Researcher: On this face of adenine phosphoribosyltransferase, greasy side chains lie among arginines and aspartates, so a binder must cover hydrophobic surface while accommodating the charges beside it.

The target is: MNPHTILGGFLSYNHSNWTWRTYSNQMNTSSISLRFEYRRGIMFDAIQRLSASLKEAPVVWKGDYPYFIHPLTDGVPRLEADVFQAVVDLVFDSVDWSKIDLLLGIEAMGLPLTSSLSLRTGLPQVVARKRSYGLDGEIVIDQNTGYSKGSMYLNDINPGESIAIVDDVLSTGGTLDAVIKGVERAGASVTTIVAVVEKGPGLEMLKRKYPTIDISSIVRLTMDGAEVVLLDEVV

The starting minibinder, of 70 residues, is: DDEDQELRRRLLEDRERANLAAADAVGSGSGTEEQRIERIALRLLLKRTRFQLEDPDFGAEEWRERLAER

Modeller: Every structure and binding outcome here is a computational prediction, not an assay result. Each mutant is made from, and compared with, the best design so far: the incumbent.

Researcher: Binder loop residue D55 forms a salt bridge with target K99 but sits near the like-charged D96. Does D55->A gain or lose affinity?

Modeller: Neither; predicted affinity is about unchanged, so the start remains the incumbent. Alanine makes no lasting contact, and the pose shifts. Losing an attraction and a repulsion together may cancel out.

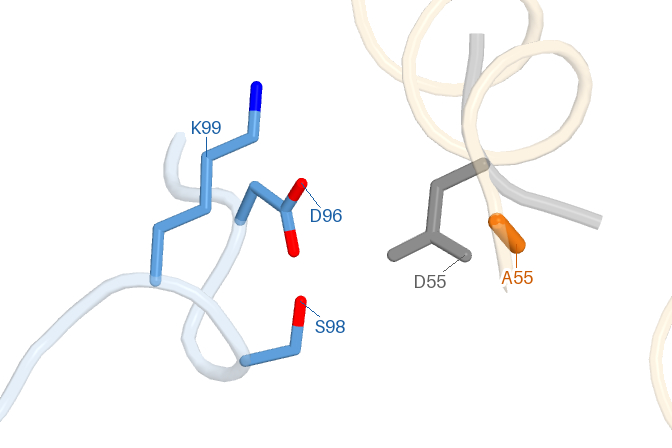
D55->A, with the old side chain gray, the new one orange, and target D96, S98 and K99 blue. Each close-up shows one of several predicted models, with close polar atoms joined by dashes; the description keeps to bonds found in a majority of the models.

Researcher: A22, in the binder's first helix, has no stable target contact. Does A22->T improve binding?

Modeller: No, modelled binding is on a par. Threonine finds no partner either. In a shifted pose, binder L7 reaches target I32 while binder R15 and N19 leave target F36, possibly an even trade.

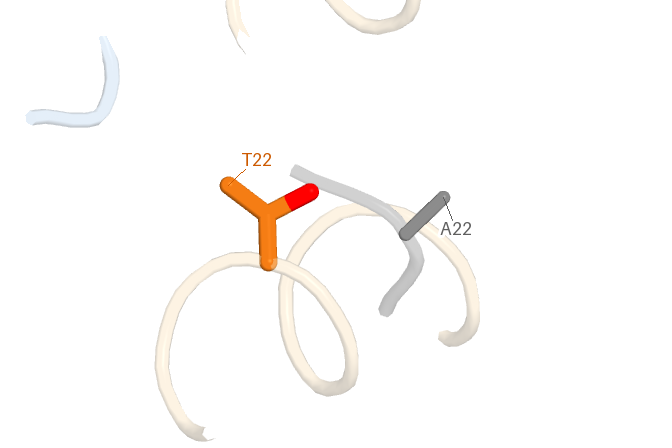
A22->T, with the old binder laid onto the new pose and no target residue close enough to draw.

Researcher: Binder loop residue S28 also lacks a regular partner. Would S28->M outcompete the incumbent?

Modeller: Plausibly not; the predictions look evenly matched. The pose moves and methionine rests against target E233, a charged neighbour that probably offers little hydrophobic reward.

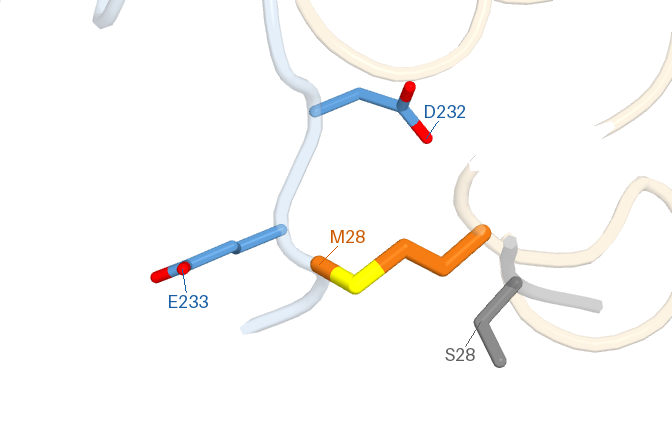
S28->M, with target D232 and E233.

Researcher: R15, in the binder's first helix, lies against target F36. Which way does R15->P shift affinity?

Modeller: In neither direction, by prediction. Proline usually strains a helix, but this mutant cannot be placed reliably, so contacts do not explain the tie.

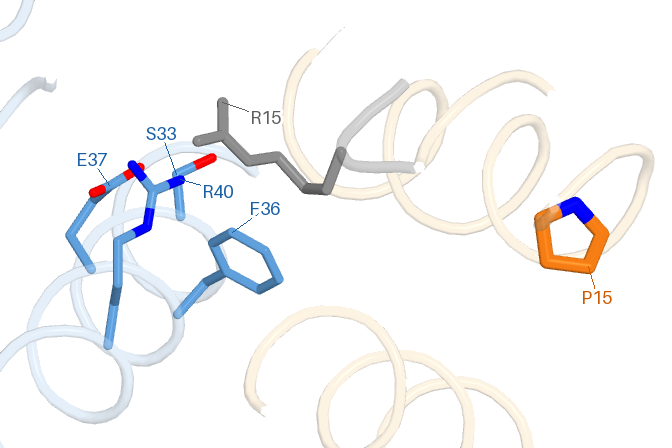
R15->P laid onto the earlier pose, with target S33, F36, E37 and R40.

Researcher: Binder loop residue G29 only grazes target D232. Is binding gained or reduced with G29->S?

Modeller: Neither; computed binding is about the same. The pose is too uncertain to say what serine touches, and the start remains the incumbent.

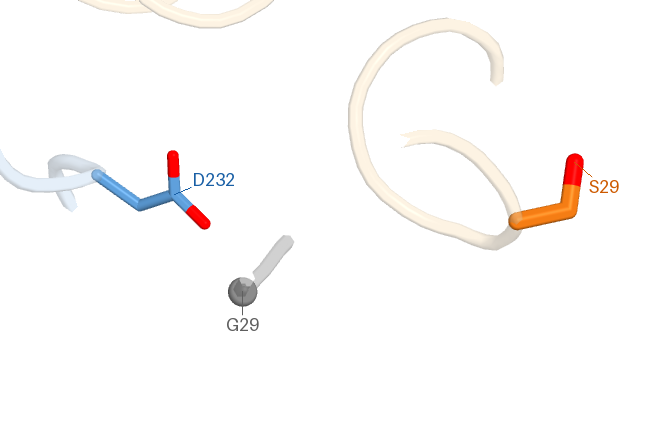
G29->S laid onto the earlier pose, with target D232.

Researcher: R66, in the binder's third helix, makes no sustained contact. Rate R66->I as positive, negative or null for affinity.

Modeller: Positive, the prediction says, and this becomes the incumbent. The pose shifts, binder N19 leaves target F36, and isoleucine settles against target I32 and R35. It probably suits I32 and the hydrocarbon stem of R35, whose charge would discourage another arginine.

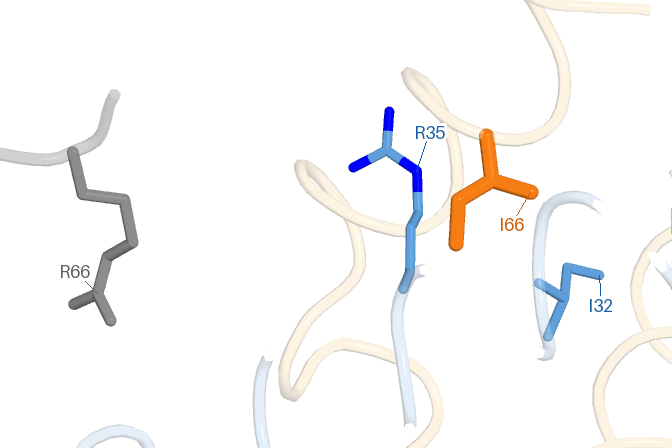
R66->I, with the old binder laid onto the new pose beside target I32 and R35.

Researcher: R17, in the binder's first helix, has no consistent target partner. Tell me whether R17->H gains or loses affinity.

Modeller: It loses predicted affinity, so R17 stays. Without a dependable pose, contacts offer no explanation, though histidine's weaker helix preference might matter.

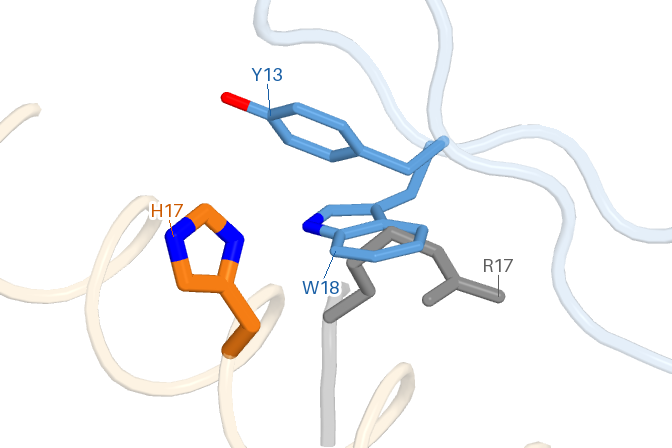
R17->H, with target Y13 and W18.

Researcher: L44, in the binder's second helix, touches target I47 and I218. Compared with the incumbent, does L44->I improve binding?

Modeller: Yes, modelled binding improves greatly, and the mutation is carried forward. Isoleucine meets target M43 and D93 instead. Binder N19 regains target F36, binder E34 reaches target F44, and binder R36 pairs with target D232, although some packing elsewhere goes. Branching nearer the backbone may seat the whole helix better.

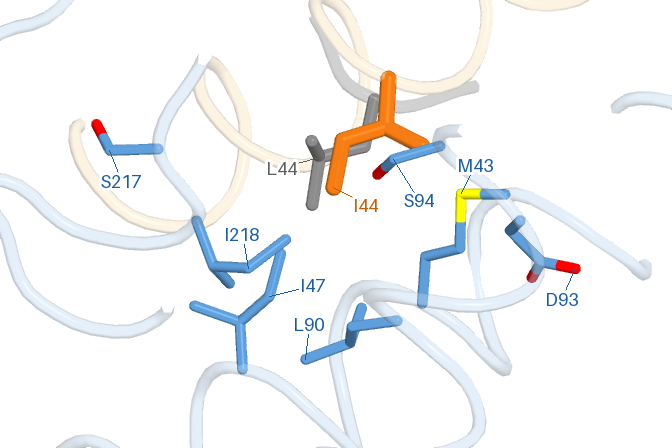
L44->I, with target residues including M43, I47, D93 and I218.

Researcher: L11, in the binder's first helix, rests on target I32. Would L11->Y outcompete the incumbent?

Modeller: No, it is expected to lose. Tyrosine still touches I32, but binder R15, E62 and W63 lose their respective contacts with target S33, R35 and I32. The larger ring may crowd its neighbours.

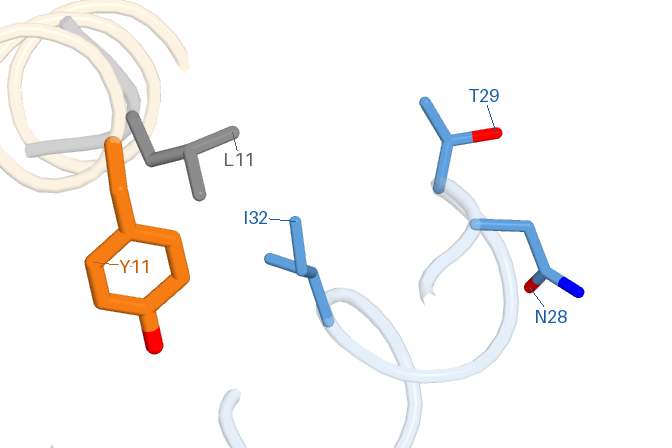
L11->Y, with target N28, T29 and I32.

Researcher: Binder D55, still near target D96, now hydrogen-bonds to target S98 and leans on K99. Predict the direction in which D55->H shifts affinity.

Modeller: Downward; computed affinity drops. Histidine only brushes target D96 and S98, and binder R39 and R48 lose hydrogen bonds to the target backbone. Since alanine is tolerated in the starting design, histidine's bulk may be the problem, or aspartate may matter more in this pose.

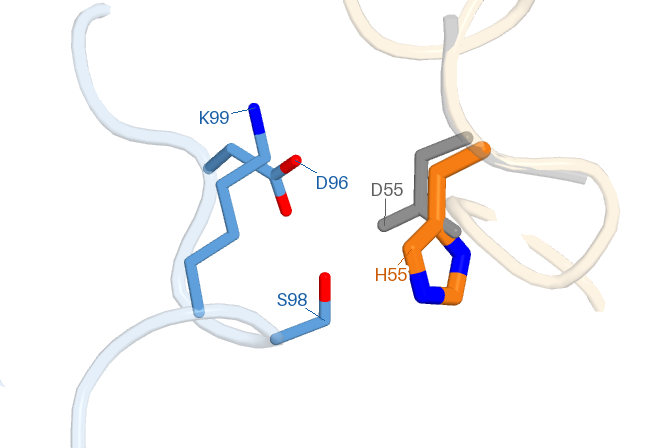
D55->H, with target D96, S98 and K99.

Researcher: L42, in the binder's second helix, covers target F36 and R40. Is binding gained or reduced with L42->E?

Modeller: Sharply reduced, in the prediction. Glutamate forms a salt bridge with R40, but the pose shifts and binder L11 and R15 come away from target I32 and F36. The charge pair probably cannot repay the lost hydrophobic packing.

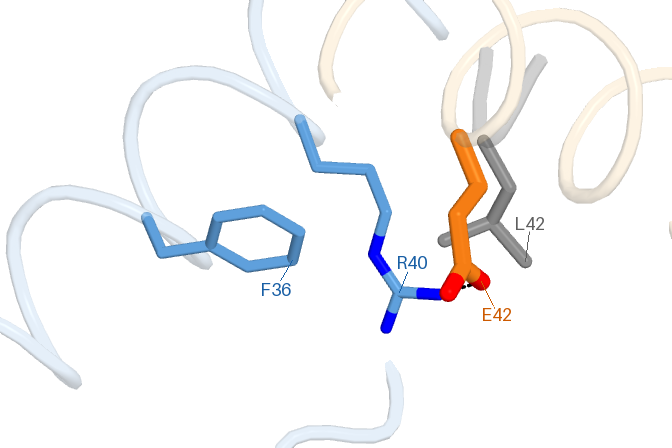
L42->E, with target F36 and R40.

Researcher: Binder I66 sits against target I32 and R35. Is I66->S positive, negative or null for affinity?

Modeller: Strongly negative, as modelled. Serine holds no contact, and binder E65 loses its salt bridge to target R35. Serine seems too short and polar to cover this patch.

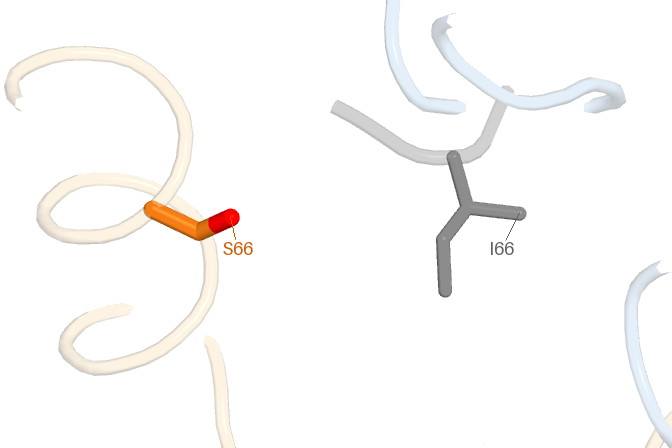
I66->S, with the old binder laid onto the new pose and no target residue close enough to draw.

Researcher: From the same contacts with target I32 and R35, does I66->Y gain or lose affinity?

Modeller: It loses a great deal of predicted affinity, so isoleucine stays. Tyrosine keeps R35 but misses I32, and in the shifted pose binder E65 again parts from R35. Shape appears to matter here, since added bulk is no substitute.

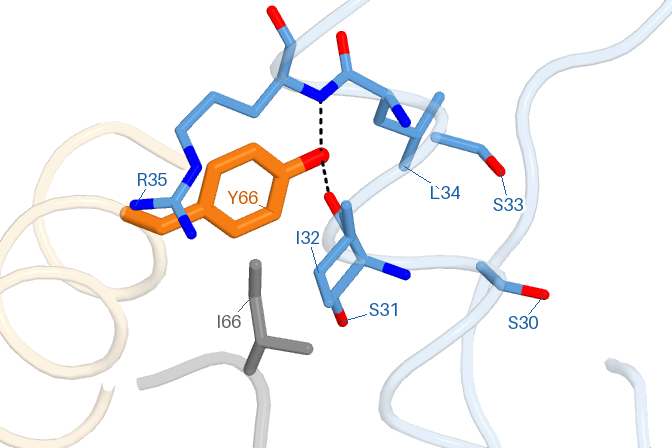
I66->Y, with the old binder laid onto the new pose beside target S30 through R35.

Researcher: Binder loop residue F58 lies against target D96. Does F58->A improve binding over the incumbent?

Modeller: Yes, predicted binding improves, making this the incumbent. Alanine just skims target D96 and S98. Removing a greasy ring from beside a carboxylate may leave that charge better hydrated, but the contacts do not explain the gain, and some are lost elsewhere.

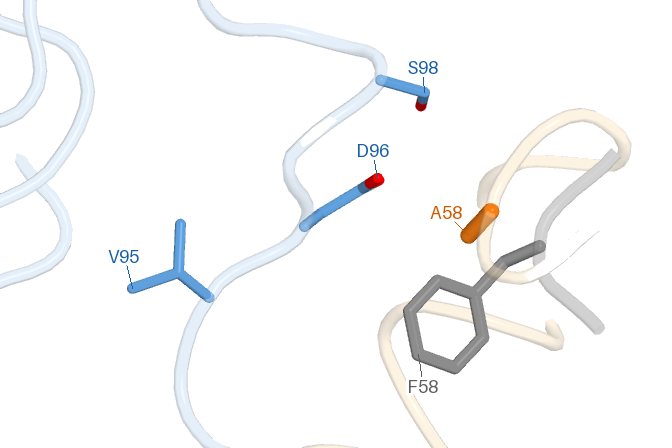
F58->A, with target V95, D96 and S98.

Researcher: F51, in the binder's second helix, spans target S94, V95 and D96. Would F51->K outcompete the incumbent?

Modeller: No, it is expected to lose by a wide margin. Lysine trades that packing for a salt bridge with target D214, while binder K47 loses its hydrogen bond to the backbone of target S94. A flexible charged chain probably cannot replace the ring's broad surface.

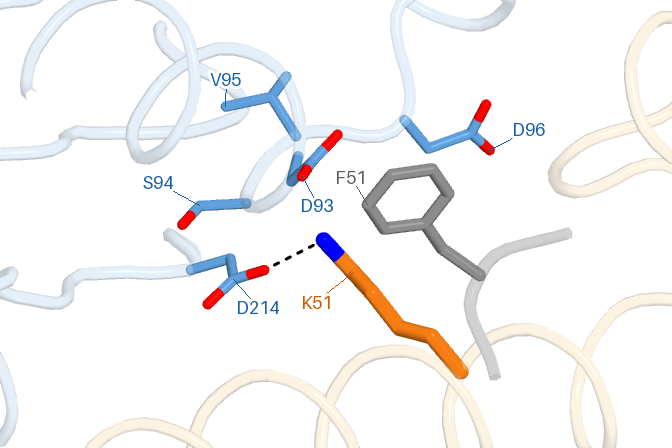
F51->K, with target D93, S94, V95, D96 and D214.

Researcher: Which design is best overall?

Modeller: The one carrying L44->I/F58->A/R66->I, which has a confidently modelled interface and is predicted to bind far better than the start.

Its sequence is: DDEDQELRRRLLEDRERANLAAADAVGSGSGTEEQRIERIALRILLKRTRFQLEDPDAGAEEWREILAER

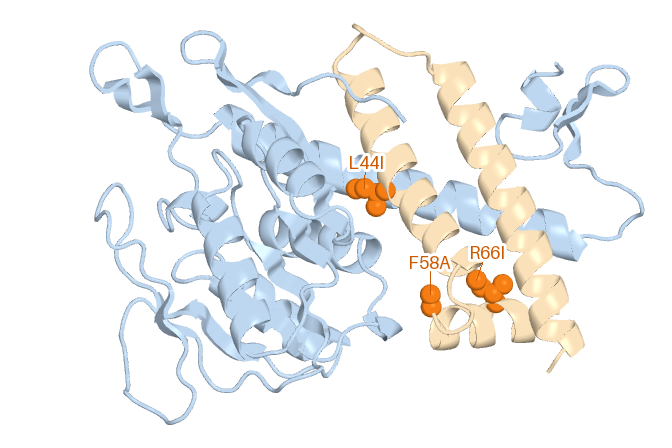
The final complex, with the target pale blue, the binder pale orange and side chains that differ from the start as orange spheres.

Researcher: What does this target want from a binder?

Modeller: The predictions favor a second helix with a well-fitted hydrophobic face: isoleucine at 44 against target M43, D93 and I218, leucine at 42 against target R40, and phenylalanine at 51 across target S94 to D96. On the third helix, they favor isoleucine at 66 against target I32 and R35.

Around that packing, binder R43, K47 and R48 pair with target E233, D214 and D93, though no mutant tests them. In the binder's loop, alanine is preferred to phenylalanine at 58, and aspartate to histidine at 55.

The predictions discourage tyrosine at 11 or 66, serine at 66, histidine at 17, and trading the packing at 42 or 51 for a salt bridge.